# Exploring a nanobody against a plasmid stabilization system protein

The target is a plasmid stabilization system protein from Cyclobacteriaceae.

Target sequence: MDYEVIWTDRAFRSFEEICDYLFNFFGEKELEKFINRANSLIETIALDPRIFKKLEGREHVHHGFLHQNTTLFYKVNENEKRVYLLLFWDNRQNPFRLGLEIN

Starting nanobody, numbered sequentially along the chain: QVQLQESGGGLVQAGESLRLSCAASGGTDIKYSAGWFRQAPGKEREFVASINGDGDLGYAMDFVKGRFTISRDNSKNTLYLQMNSLKPEDTAVYYCAAQKGNLISITSDSYDYWGQGTQVTVSS

Computed backbone of the complex, before any changes:
């Protein structure tokens, strides 16, 4: 039984920005790896959204790591059986803006 | 058995627009993600854009971003590629492709179903 995954506009834009960054600076192979890791992480979250730690101070917001530089923030609505993807964050792109991207 | 048919290709001048369509038939209730690939003469097939099965996540490669937009209308089982500001280097045969599931991919090997292709030619 899977949770329904909902992409917010912010999650879509941040995903797209990371994809563009990775392709432009590291090429197609690194982009492909990122997309595969994101797919796998999202599938894992849809099966068990409580598998990753909650964000301190934010009820119902969780975060999971794609790899050492990239984090996915998401919110769980248990009543709806939905997971809302909030933000993909990559340190290599914007290391000092995390507080501004999470609402 | 999913069958895909592209349409909307043709000859245009640089700077003009085209909209490609890809009609899907023979599908079931199974959700399909989809993409567009292109192949210029003498070159390998390259990824252009992909959209997930729900239609709420699309990604286009940087060399076409801002110019091409992928979309879908699931009520009509049709995938679209809106191509604006066309350049001579966009000249290629464009293929639509589909795979089961709701996940995007940039790798042609991930796609199980392919259309016949539609020629797009952009003159300078």
């Amino acid at each position: 039984m899977d949770y329904e995954v909902i992409w917010t506009d912010r999650a879509f834009r941040s995903f797209e920005e990371i994809c563009d960054y990775l392709f432009n600076f590291f090429g197609e192979k690194e982009l492909e790896k990122f997309i595969n890791r994101a797919n796998s992480l999202i599938e894992t979250i849809a099966l068990d959204p409580r598998i990753f730690k909650k964000l301190e101070g934010r009820e119902h917001v969780h975060h999971g790591f794609l790899h050492q530089n990239t984090t996915l923030f998401y919110k769980v609505n248990e009543n709806e059986k939905r997971v809302y993807l909030l933000l993909f964050w990559d340190n290599r792109q914007n290391p000092f803006r995390l507080g501004l991207e999470i609402n | 058995q999913v069958q895909l048919q592209e349409s909307g290709g043709g000859l245009v001048q640089a700077g003009e627009s085209l909209r490609l369509s890809c009609a899907a038939s023979g599908g079931t209730d199974i959700k399909y993600s989809a993409g567009w690939f292109r192949q210029a003469p003498g070159k390998e097939r390259e990824f252009v854009a992909s959209i997930n099965g729900d239609g709420d996540l699309g990604y286009a490669m940087d060399f076409v971003k801002g110019r091409f937009t992928i979309s879908r209308d699931n009520s009509k089982n049709t995938l679209y590629l809106q191509m604006n500001s066309l350049k001579p280097e966009d000249t290629a045969v464009y293929y639509c492709a589909a795979q089961k599931g709701n996940l995007i991919s940039i790798t042609s090997d991930s796609y199980d179903y392919w259309g016949q292709g539609t020629q797009v030619t952009v003159s300078s």

Every structure and binding effect described here is computed rather than measured.

## Ile104Val

Problem: The starting binder has no reliably modelled placement on the target, so the contacts of Ile104, in its CDR3 loop, are unknown. Is the Ile104Val mutant predicted to bind more strongly?

Solution: No, it is predicted to bind more weakly. Valine is one carbon smaller, but the placement stays uncertain and no contact explains the loss.

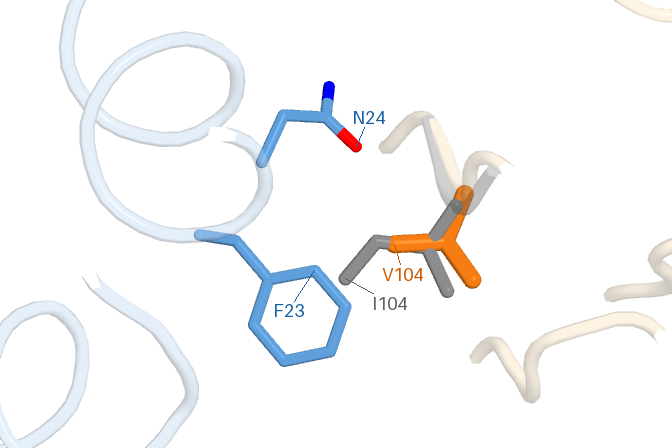
Ile104Val near target Phe23 and Asn24, with the old binder laid onto the new pose, the old side chain gray, the new orange and target residues blue. Here and below, any dashes link polar atoms that lie close in one sampled model; a bond that most other predictions lack is treated as absent in the text.

## Asp56Gln + Tyr59Glu

Problem: Neither of these binder CDR2 residues has an established partner. How does Asp56Gln + Tyr59Glu change predicted affinity?

Solution: It probably lowers it. The pair moves a negative charge and removes an aromatic ring, but without a dependable structure the cause is unclear.

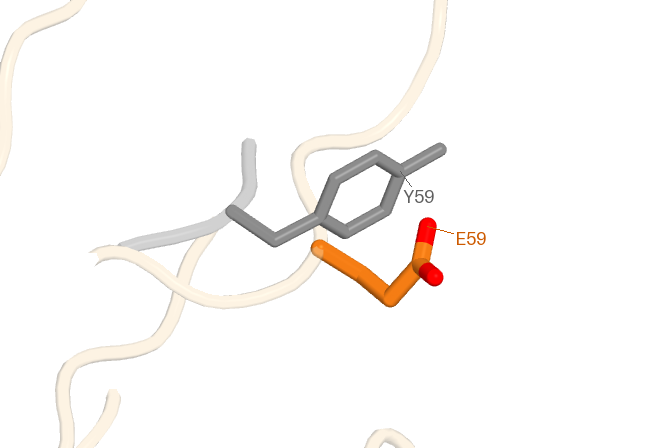
Tyr59Glu, with the old binder laid onto the new pose and no target residue near enough to draw.

## Asn52Tyr + Tyr59Trp

Problem: These replacements enlarge two CDR2 residues whose contacts are unknown. Would Asn52Tyr + Tyr59Trp be preferred over the running best?

Solution: No; neither is predicted to bind better. The extra aromatic surface leaves the placement unresolved.

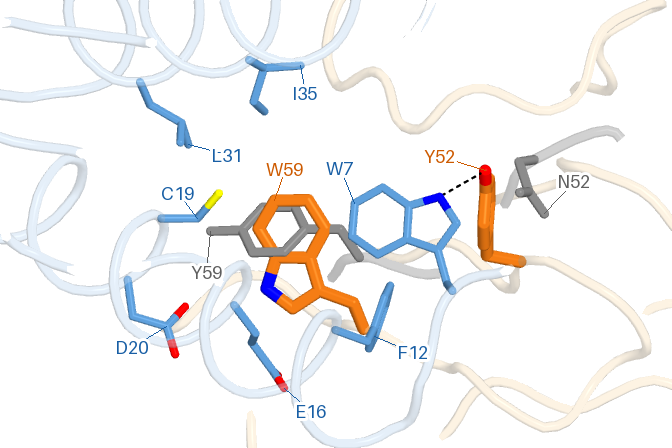
Asn52Tyr + Tyr59Trp with target residues including Trp7, Phe12, Glu16 and Cys19.

## Asn52Gly + Leu103Arg

Problem: Binder Asn52 and CDR3's Leu103 have no known partners. Would the Asn52Gly + Leu103Arg mutant be expected to lose grip?

Solution: No, its predicted grip stays about the same. Removing one side chain and adding a positive charge yields no clear interface.

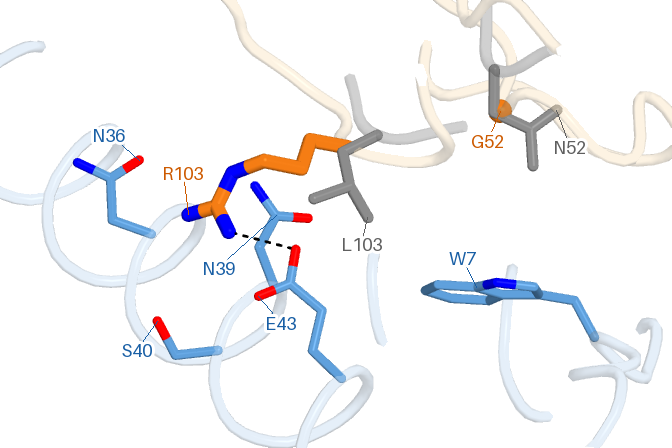
Asn52Gly + Leu103Arg with target Trp7, Asn36, Asn39, Ser40 and Glu43.

## Leu103Tyr + Ile104Phe

Problem: Two aliphatic CDR3 residues, their contacts still undefined, become aromatic. What does Leu103Tyr + Ile104Phe do to modelled binding?

Solution: Nothing notable; predicted binding holds steady. Neither ring finds a dependable contact.

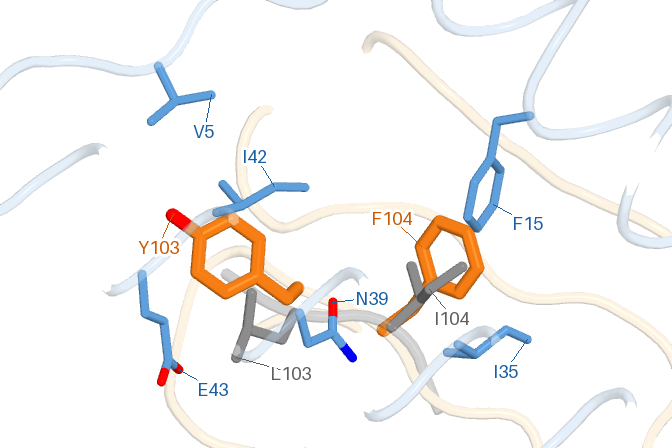
Leu103Tyr + Ile104Phe with target residues including Phe15, Ile35, Asn39 and Ile42.

## Leu103Pro + Ile106Ser

Problem: CDR3's Ile106, like Leu103, has no assigned partner. Is Leu103Pro + Ile106Ser a help, a hindrance or neither?

Solution: A predicted hindrance, with the placement still uncertain. Proline restricts the backbone and serine sheds nonpolar surface, but no contacts show whether either matters.

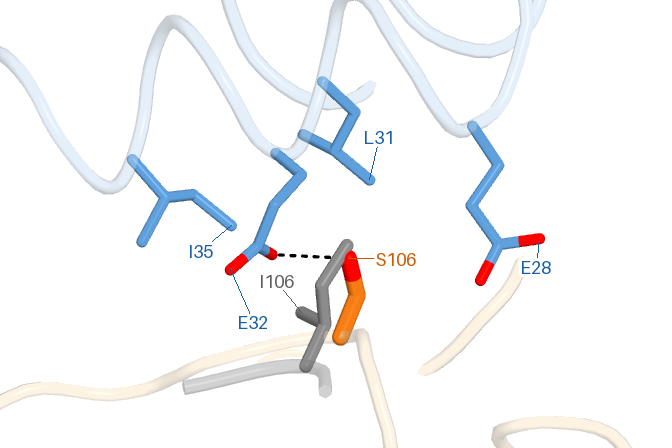
Ile106Ser with target Glu28, Leu31, Glu32 and Ile35.

## Gln99Leu + Leu103Trp

Problem: The running best remains the starting design, where CDR3's Gln99 and Leu103 have no defined contacts. Is Gln99Leu + Leu103Trp predicted to bind more strongly?

Solution: Yes, it is predicted to bind more strongly and becomes the running best. Binder Trp103 rests against target Trp7, Ile35, Ala38, Asn39 and Ile42 and hydrogen bonds to the Ile35 backbone. Binder Leu99 makes no consistent target contact. The indole may anchor the loop on this largely nonpolar patch, although Leu99 could contribute indirectly, so the credit belongs to the pair.

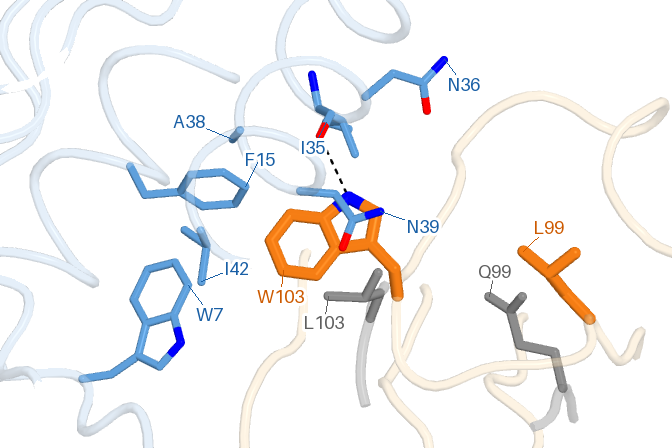
Gln99Leu + Leu103Trp with target residues including Trp7, Ile35, Ala38, Asn39 and Ile42.

## Trp103Tyr

Problem: Binder Trp103 covers the patch around target Trp7 and Ile42 and bonds to the Ile35 backbone. How does Trp103Tyr change predicted affinity?

Solution: It probably lowers it, and the placement becomes unreliable again. Tyrosine may fail to reproduce the indole's fit while bringing a hydroxyl to a mostly nonpolar surface. Trp103 stays.

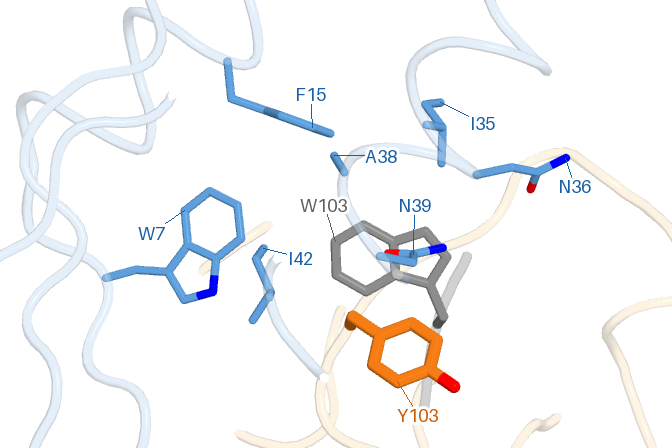
Trp103Tyr with target residues including Trp7, Phe15, Ile35 and Ile42.

## Gly58Thr

Problem: Gly58, in the binder's CDR2, only grazes target Phe12. Would Gly58Thr be preferred over the running best?

Solution: Yes, it is predicted to bind better and is carried forward. Thr58 also just brushes Phe12, so contacts do not explain the gain. A branched residue in place of flexible glycine may steady the backbone.

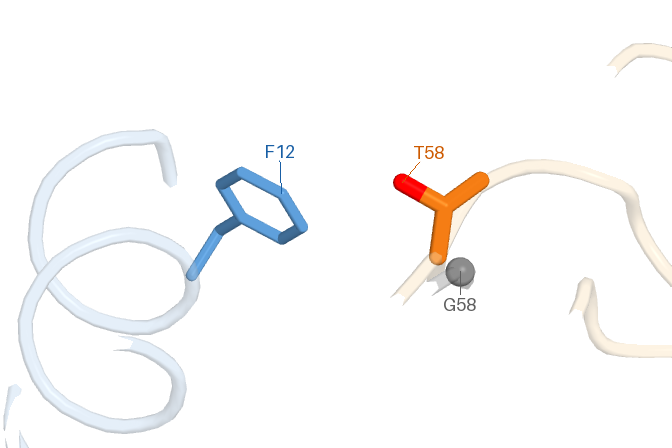
Gly58Thr with target Phe12.

## Leu57Tyr

Problem: CDR2's Leu57 nestles against target Trp7, Phe12 and Phe15. Would the Leu57Tyr mutant be expected to lose grip?

Solution: Yes, its predicted grip loosens sharply, and no trustworthy placement remains. Tyrosine's long, rigid side chain may not fit against this aromatic cluster.

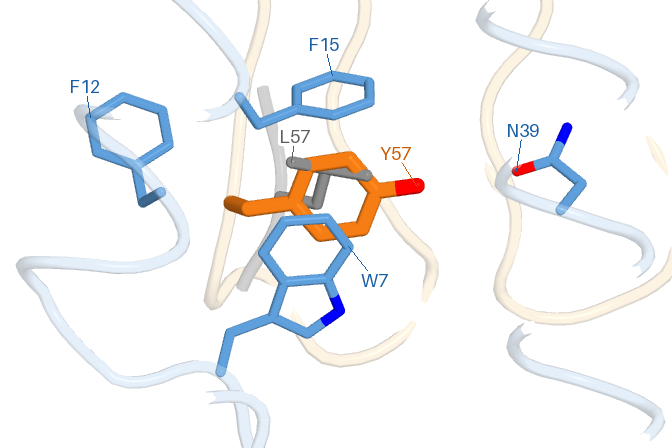
Leu57Tyr with target Trp7, Phe12, Phe15 and Asn39.

## Leu57Arg

Problem: The running best keeps Leu57 against those three target rings. What does Leu57Arg do to modelled binding?

Solution: It greatly weakens predicted binding and leaves the interface undefined. Arginine, like tyrosine, may be too long here, and burying its charge would add a further cost.

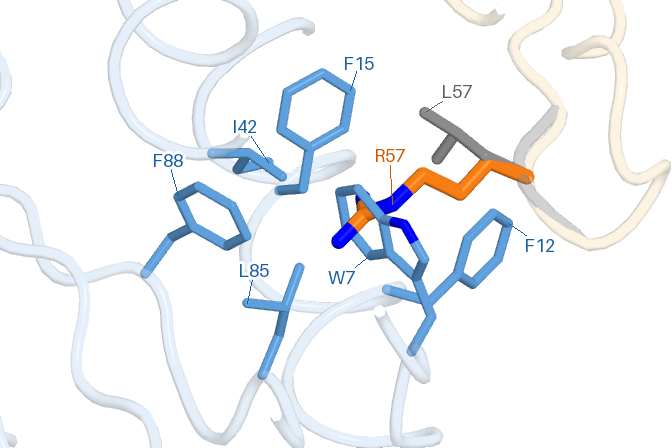
Leu57Arg laid onto the earlier design's pose, with target residues including Trp7, Phe12 and Phe15.

## Trp103Tyr + Ile104Leu

Problem: Binder Trp103 now touches target Phe15 as well as its earlier partners, while binder Ile104 skims target Ile35. Is Trp103Tyr + Ile104Leu a help, a hindrance or neither?

Solution: A large predicted hindrance, with no reliable contacts left. Trp103Tyr alone is unfavorable in the earlier background and probably contributes here; the share due to Ile104Leu is unknown.

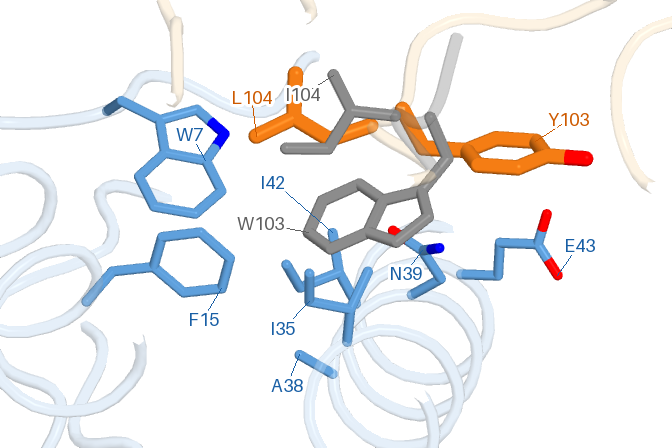
Trp103Tyr + Ile104Leu with target residues including Trp7, Phe15, Ile35 and Asn39.

## Leu57His + Trp103Leu

Problem: Binder Leu57 meets target Trp7, Phe12 and Phe15, while binder Trp103 spans Trp7, Phe15 and the helix face from Ile35 to Ile42. Is Leu57His + Trp103Leu predicted to bind more strongly?

Solution: Yes, it is predicted to bind far more strongly and becomes the running best. The binder shifts: His57 lies against target Trp7, Asp9 and Phe12, and the restored Leu103 meets target Trp7, Asn39, Ile42 and Glu43, without the hydrogen bond to Ile35.

Elsewhere, binder Lys31 gains a salt bridge to target Glu4, and binder Asp62 reaches target Phe23. In exchange, binder Lys65 loses its packing and salt bridge with target Glu16, and binder Asp54 approaches the similarly charged Glu4.

Compact, polar histidine may suit the boundary between the aromatic rings and Asp9, while the smaller leucine may let CDR3 settle differently. Neither replacement can be credited alone.

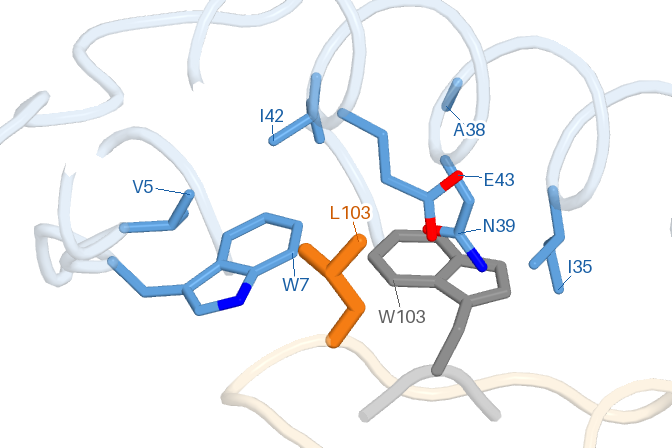
Trp103Leu with target residues including Trp7, Asn39, Ile42 and Glu43.

## Asn102His + Leu103Asp

Problem: CDR3's Asn102 hydrogen bonds to the backbone of target Val5 and, through its own backbone, to Trp7. Binder Leu103 touches target Trp7, Asn39, Ile42 and Glu43. How does Asn102His + Leu103Asp change predicted affinity?

Solution: It probably lowers it greatly, and the binder has no clear placement. Histidine may disrupt the bonds to the target strand, while aspartate would put a negative charge beside nonpolar Ile42 and acidic Glu43.

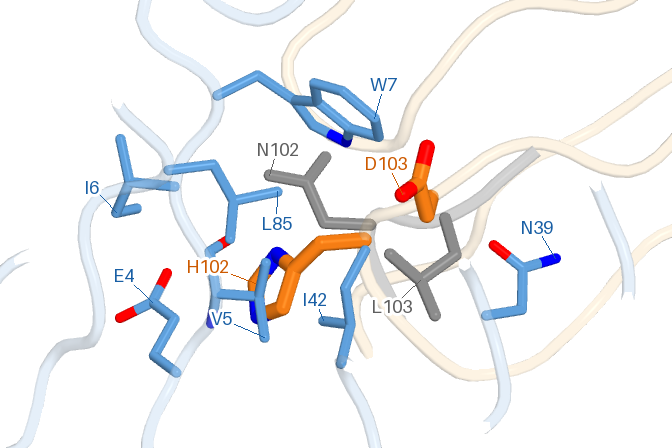
Asn102His + Leu103Asp laid onto the earlier design's pose, with target residues including Val5, Trp7, Asn39 and Ile42.

## His57Leu + Ile104Phe

Problem: Binder His57 touches target Trp7, Asp9 and Phe12. Binder Ile104 sits against target Phe12 and Phe15, with its backbone bonded to Asn39. Would His57Leu + Ile104Phe be preferred over the running best?

Solution: No, the running best is predicted to bind far better. Leu57 keeps Trp7 and Phe12 but loses Asp9, and Phe104 trades Phe15 for Trp7 while retaining the backbone bond. Binder Tyr59 and Met61 lose contact with target Cys19 and Phe23, respectively. That lost packing may outweigh the relief of separating binder Asp54 from target Glu4, and either replacement could be responsible.

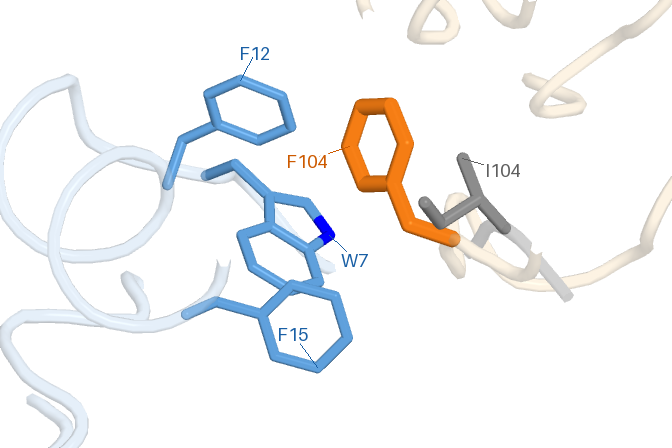
Ile104Phe with target Trp7, Phe12 and Phe15.

## Ile106Gly + Thr107Val

Problem: CDR3's Ile106 lies against target Leu31, Glu32 and Ile35. Its neighbor Thr107 touches target Glu32 and hydrogen bonds to it and to Asn36. Would the Ile106Gly + Thr107Val mutant be expected to lose grip?

Solution: Yes, its predicted grip loosens greatly, and its placement becomes uncertain. Glycine removes a nonpolar side chain and valine lacks threonine's hydroxyl, so the pair probably sacrifices both packing and hydrogen bonds along this helix.

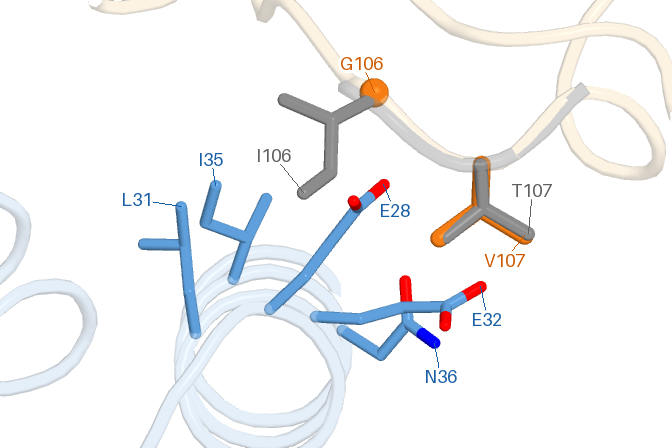
Ile106Gly + Thr107Val laid onto the earlier design's pose, with target Glu28, Leu31, Glu32, Ile35 and Asn36.

## Leu57His + Gly58Thr + Gln99Leu

The overall best design differs from the start by these three replacements, with position 103 back at leucine. It is predicted to bind far better than the start, and its modelled interface is well defined.

Final sequence: QVQLQESGGGLVQAGESLRLSCAASGGTDIKYSAGWFRQAPGKEREFVASINGDGDHTYAMDFVKGRFTISRDNSKNTLYLQMNSLKPEDTAVYYCAALKGNLISITSDSYDYWGQGTQVTVSS

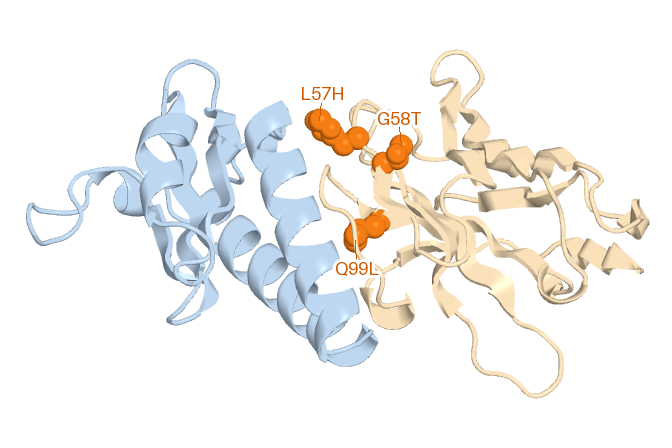
The whole final complex, with the target pale blue, the binder pale orange and side chains that differ from the start as orange spheres.

The predictions favor a binder that covers target Trp7, Phe12 and Phe15 and the nearby helix face with medium-sized side chains: histidine at 57 and aliphatic Leu103, Ile104 and Ile106. Small polar residues flank the CDR3 packing, with binder Asn102 bonding to the target strand and Thr107 to the helix. Most of this evidence comes from paired replacements, so it supports the combination more firmly than any single residue. Binder Thr58 helps in its own right despite little contact, whereas Leu99's contribution is unresolved.

At the rim, the favored model pairs binder Lys31 and Lys65 with target Glu4 and Asp20, rests binder Tyr59 on target Glu16 and Cys19, and places binder Met61 on target Phe23. Binder Asp54 and Asp62 remain near the like charges of target Glu4 and Asp20, at an untested cost.

The predictions disfavor tyrosine or arginine at binder position 57, and tyrosine in place of tryptophan at 103. They also disfavor the pairs that put proline or aspartate at 103, combine Leu57 with Phe104, or strip away the packing at 106 and the hydroxyl at 107.